# Mutating a minibinder against protein-arginine-phosphatase

Target, protein-arginine-phosphatase from Geobacillus stearothermophilus: MPYRILFVCTGNTCRSPMAAALLENKQLPGVEVKSAGVFAAEGSEASVHAKMVLKEKGIEAAHRSSQLKKEHIDWATHVLAMTSGHKDMIVERFPEAKDKTFTLKQFVSGTDGDIADPFGGPIEVYRAARDELETLIDRLAEKLQTEQ

Starting binder, 71 residues: DRELRELDELMERVREAYRRGDDPEEIIRDFRRAMERAERVLKGRPKAYFRFLERHGELIREVYELNNRLQ

A model of the two together, with the target as the first chain:
């Protein structure tokens, strides 16, 4: 079963690009990945700290930020928000996405929870966010592989 | 809405500090605290959250740019 996974945060420069890069790096057959932001500029790079902590894991992926649009919603089989606030905003703007929109933690663990925004923090805060996302993305990958 | 007014006041203080050219690290720290509070306060209120982001959108973009220059 093909999966088109859309990760969403606010600005699409920290959390959702890291989540997307971690999943893309697994090179899972039948899985395509994108990310966007509920309030993002177009064409910005991921933050320097986000790129640095991904590089520590051997991941170098080009990223340009995107504002969440209907085209992203139509493309996605699953919309995975970093926070419940993001989830609520996505569903408010795109009610048709309600049944395919979850927080990442909800989708992989069955309970809601938020991924803290590392923005403005030192690299250690970004590293902690990367580690939390990596754990969740590992679980997501297992879930996608068992569900075909 | 008292919580929304308090959030707007926090963002206005960040805006004033930015316009004065205050210490960039302090601006970013205060911005981060304001945005973290906004996420907590506006949880479950997506229309208010969109309005908050739109109202402060220029400052948000400017502080994001400022933070990238410091990294």
């Amino acid at each position: 079963m093909p999966y088109r996974i859309l990760f969403v945060c606010t600005g699409n420069t920290c959390r959702s690009p890291m989540a997307a890069a971690l999943l893309e790096n697994k090179q899972l057959p039948g899985v395509e990945v994108k990310s966007a932001g509920v309030f993002a500029a177009e064409g910005s790079e991921a933050s320097v700290h986000a790129k640095m902590v991904l590089k520590e894991k051997g991941i170098e992926a080009a990223h340009r930020s995107s504002q969440l649009k209907k085209e992203h919603i139509d493309w996605a089989t699953h919309v995975l928000a970093m926070t419940s606030g993001h989830k609520d905003m996505i569903v408010e703007r795109f009610p048709e996405a309600k049944d395919k929109t979850f927080t990442l933690k909800q989708f992989v663990s069955g309970t809601d929870g938020d991924i803290a925004d590392p923005f403005g923090g030192p690299i250690e805060v970004y590293r902690a966010a990367r580690d939390e996302l990596e754990t969740l993305i590992d679980r997501l990958a297992e879930k996608l592989q068992t569900e075909q | 809405d008292r919580e929304l007014r308090e959030l707007d006041e926090l963002m206005e203080r960040v805006r004033e500090a930015y316009r004065r050219g205050d210490d960039p690290e302090e601006i970013i720290r205060d911005f981060r605290r304001a945005m973290e509070r906004a996420e907590r306060v506006l949880k479950g209120r997506p229309k208010a959250y969109f309005r908050f982001l739109e109202r402060h959108g220029e400052l948000i973009r400017e502080v994001y740019e400022l933070n990238n220059r410091l990294q």

The site comprised target loops bearing F39 and F119, a helix presenting D88, M89, E92 and R93, and a patch formed by V48, H49 and Y126. The binder met it mainly through helices 2 and 3. All structures and binding outcomes here came from a model; none was measured. Each mutant was built on and compared with the working design, the best sequence up to that point.

## The target's charged helix and aromatic loops

F50D, in binder helix 3, was predicted to strengthen binding and became the working design. The phenylalanine had rested against target M89 and R93, whereas the aspartate formed a salt bridge with R93. The pose also shifted: binder R32 gained contact with target D117, and binder E39 lost its salt bridge to target R15. A polar side chain plausibly suited this charged surface better, but the gain could not be assigned to the new salt bridge alone.

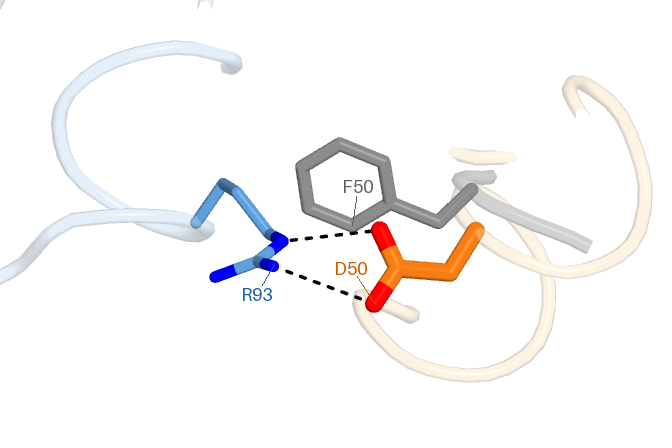
F50D beside target R93, with the old binder laid onto the new pose, the old side chain gray, the new one orange and the target blue. Each close-up shows one of several predicted models, with close polar atoms joined by dashes; the text follows the consensus of the predictions, so the two can differ.

K43R, in the loop between binder helices 2 and 3, was predicted to be neutral, so K43 stayed. Arginine kept the salt bridge to target D88 while losing contact with E92, suggesting that either positive side chain served here.

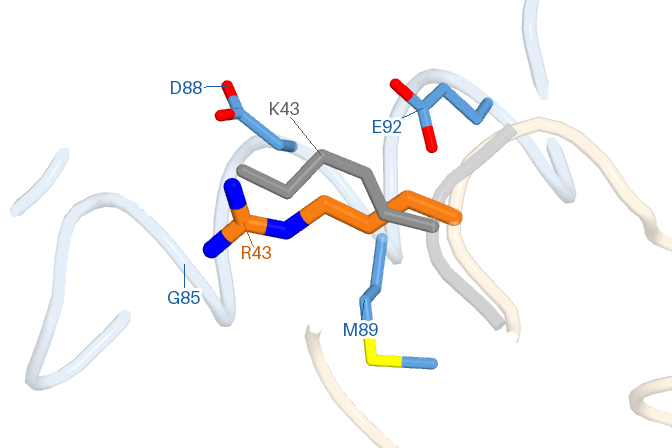
K43R with target G85, D88, M89 and E92.

Together, I28V and M35L in helix 2 were predicted to be slightly beneficial, and both were carried forward. Position 28 still lay against target F119, and position 35 against target F39. The new hydrophobic shapes may have fitted these rings a little better, but the unchanged partners neither explained the gain nor singled out one mutation.

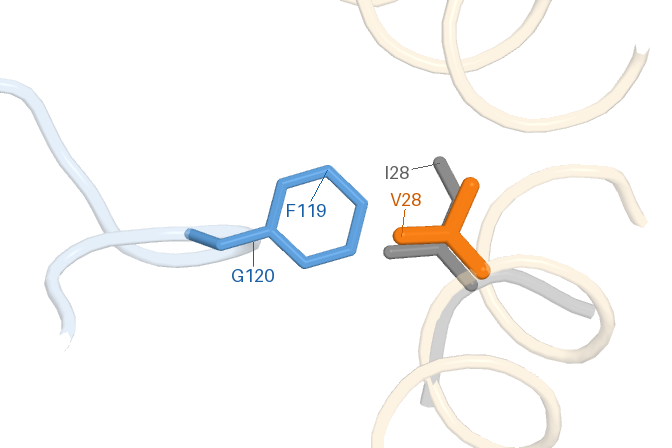
I28V near target F119 and G120.

Combining K43R with Y49F in helix 3 was predicted to weaken binding greatly, and the mutant was dropped. Binder Y49 had hydrogen-bonded to target Q67 and the backbone of target V38. Phenylalanine, lacking the hydroxyl, lost both bonds, although its ring still met target F39, M89 and R93. Binder R43 formed salt bridges with target D88 and E92. Since K43R alone had been neutral earlier, the missing hydroxyl was the likely cause.

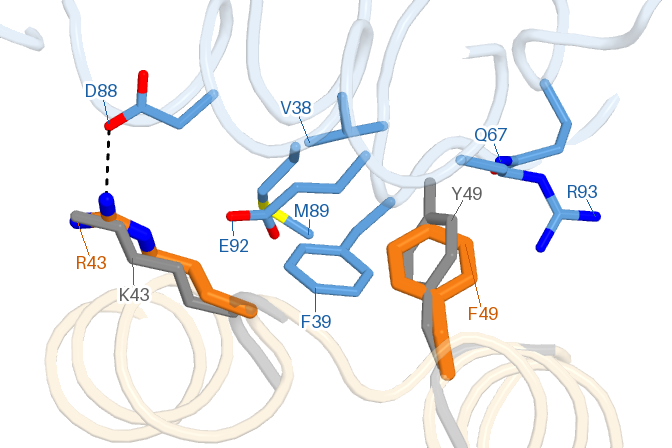
Y49F and K43R among target V38, F39, Q67, D88, M89, E92 and R93.

## Backbone contacts along the target loops

For R61K in helix 3, the prediction was neutral, and the working design kept R61. Lysine preserved the contact with target A41 and added a hydrogen bond to the backbone of target E42, which apparently counted for little.

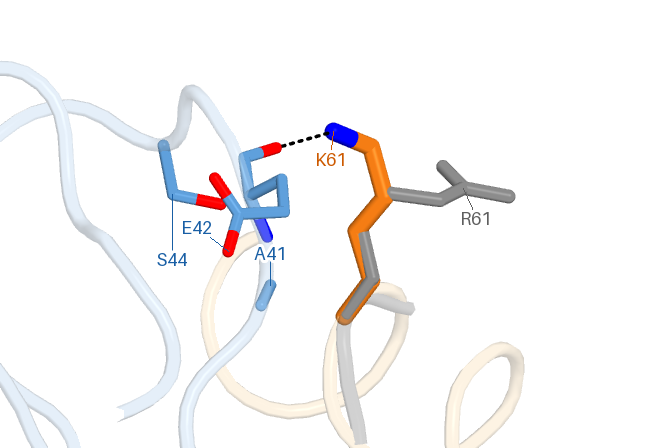
R61K alongside target A41, E42 and S44.

R32K in helix 2 was predicted to leave binding about the same and was not adopted. Like arginine, lysine lay along target D117 and F119 and hydrogen-bonded to their backbones. Either long, positive donor seemed adequate.

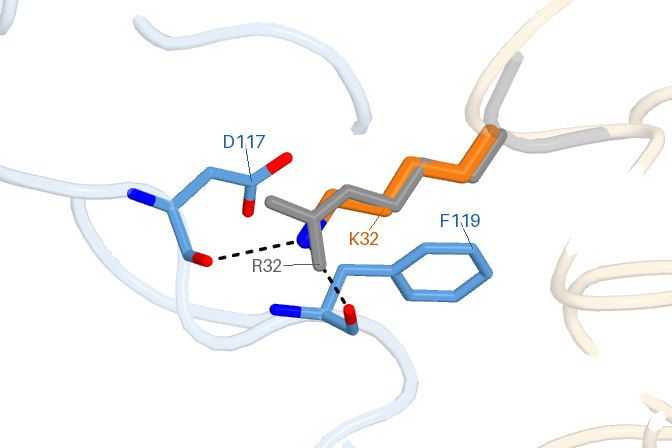
R32K at target D117 and F119.

Pairing R32K with D50Q was predicted to be neutral, leaving the working design unchanged. K32 again kept the backbone bonds, but Q50 lost the salt bridge and only grazed target R93. That bridge therefore looked dispensable, and the earlier benefit of F50D may have come more from removing the phenylalanine or from the shift in pose.

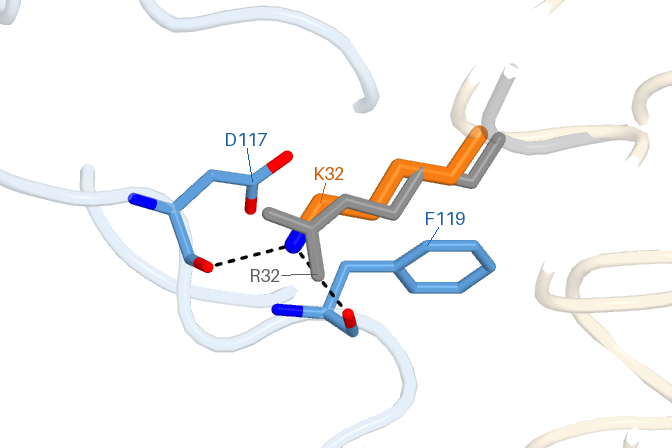
R32K in the double mutant, with target D117 and F119.

## Helix 3 and the binder's C-terminus

Y49V was predicted to be strongly deleterious, so tyrosine was retained. The short valine made neither hydrogen bond, to the target's V38 backbone or to Q67, and scarcely reached target F39, M89 and R93. Read with the Y49F double mutant, this suggested that the position needed both the reach of the ring and the hydroxyl at its tip.

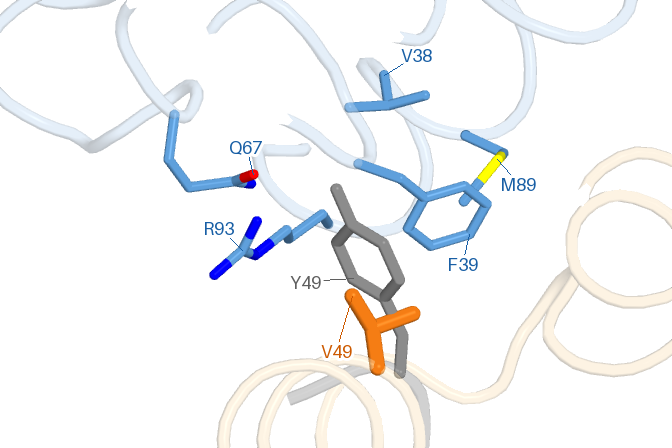
Y49V amid target V38, F39, Q67, M89 and R93.

At the binder's C-terminus, Q71S was predicted to weaken binding and was discarded. Glutamine had hydrogen-bonded to target Y126 and to the backbones of target V48 and H49. Serine still touched V48 and H49 but made none of these bonds, probably because it was too short to span them. Binder N68 also lost its packing against target V48.

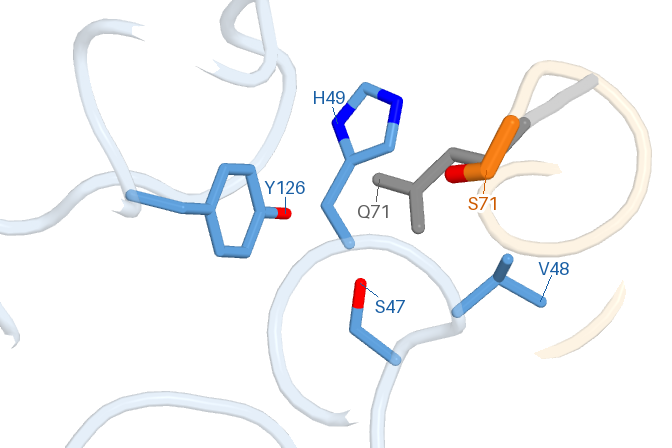
Q71S with target S47, V48, H49 and Y126.

I60F in helix 3 was predicted to strengthen binding slightly and entered the working design. Both side chains sat against target F39 and A40, so no new partner accounted for the gain. The larger aromatic ring may have covered this nonpolar patch more fully.

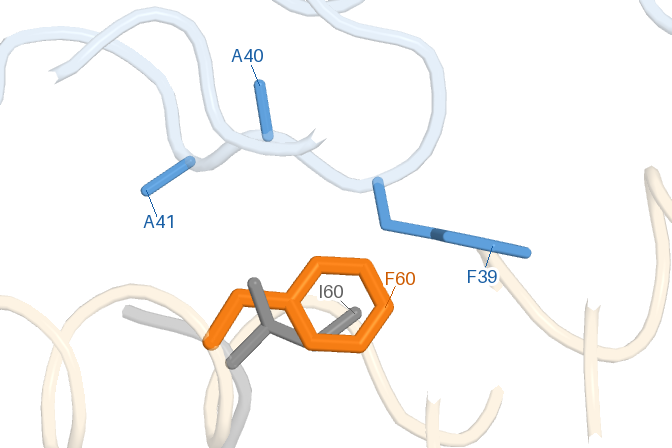
I60F against target F39, A40 and A41.

D50E was predicted to have little effect on binding, and D50 remained. The longer glutamate kept the salt bridge to target R93, though it no longer packed against that residue. With glutamine also tolerated, position 50 appeared to accept a range of polar side chains.

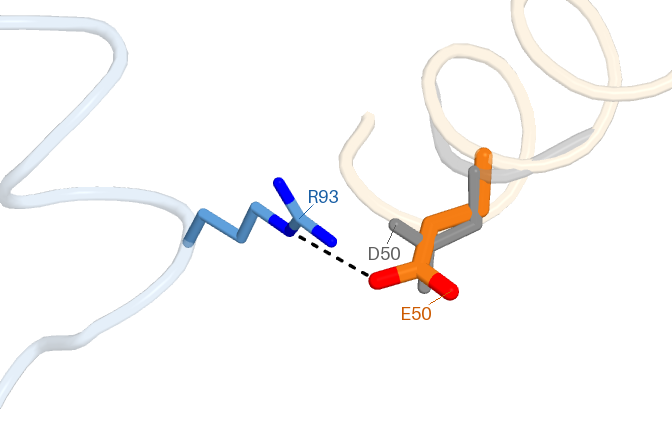
D50E facing target R93.

## Packing around target F119 and F39

The helix 2 mutation V28F was predicted to be neutral and was not kept. The ring reached target G120 as well as F119, but binder R32 lost its packing and backbone hydrogen bond with F119. These changes may have offset each other.

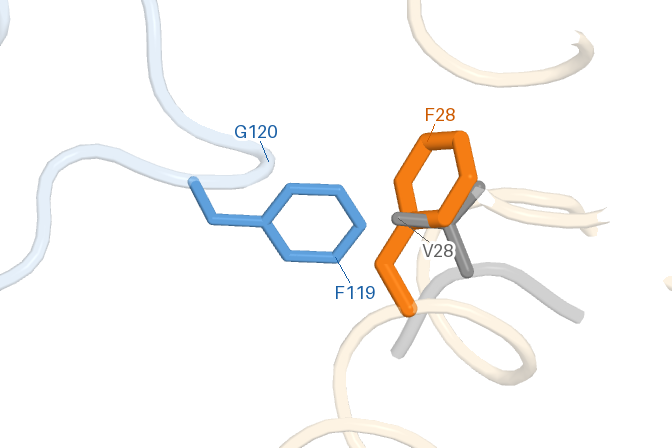
V28F next to target F119 and G120.

A mutant carrying R32K and the reversion L35M was predicted to bind about as well as the working design, which stayed as it was. K32 preserved the contacts of arginine, while methionine kept target F39 and also touched target T10. Leucine thus seemed inessential at position 35, although this did not establish I28V as the source of the earlier small gain.

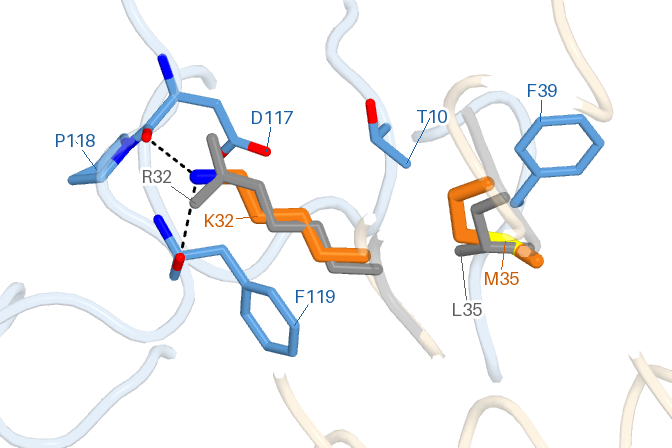
R32K and L35M with target T10, F39, D117, P118 and F119.

F52V in helix 3 was predicted to be neutral, and F52 was retained. Phenylalanine had leaned on target F39, whereas valine had no consistent contact with the target. The other binder side chains around F39 may have made this one redundant.

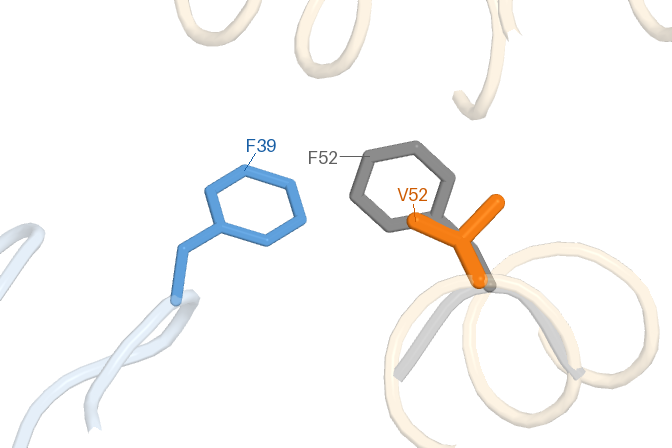
F52V near target F39.

## The whole interface

The best design carried I28V, M35L, F50D and I60F. Together these mutations were predicted to strengthen binding greatly over the start, and the interface was modelled with confidence.

Final binder: DRELRELDELMERVREAYRRGDDPEEIVRDFRRALERAERVLKGRPKAYDRFLERHGELFREVYELNNRLQ

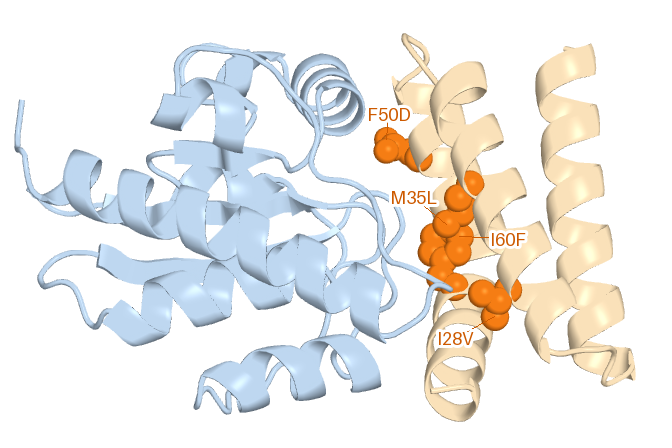
The final complex, with the target pale blue, the binder pale orange and the side chains that differ from the start as orange spheres.

The predictions most clearly favored two hydrogen-bonding anchors on the binder: tyrosine at 49, reaching target Q67 and the V38 backbone, and glutamine at 71, reaching target Y126 and the V48 and H49 backbones. The favored design also covered the target's two loop phenylalanines with hydrophobic side chains. Binder V28, F31 and Y64 lay on F119, and binder L35, L53 and F60 were among those on F39, with phenylalanine slightly preferred to isoleucine at 60.

Binder position 50 was better polar than phenylalanine, with no evident need for a charge. Lysine and arginine served about equally at 32, 43 and 61, and neither more bulk at 28 nor less at 52 mattered much. For predicted binding to this target, the things to avoid were phenylalanine at 50, shortening Q71 to serine and, above all, replacing Y49 with a side chain unable to make its hydrogen bonds.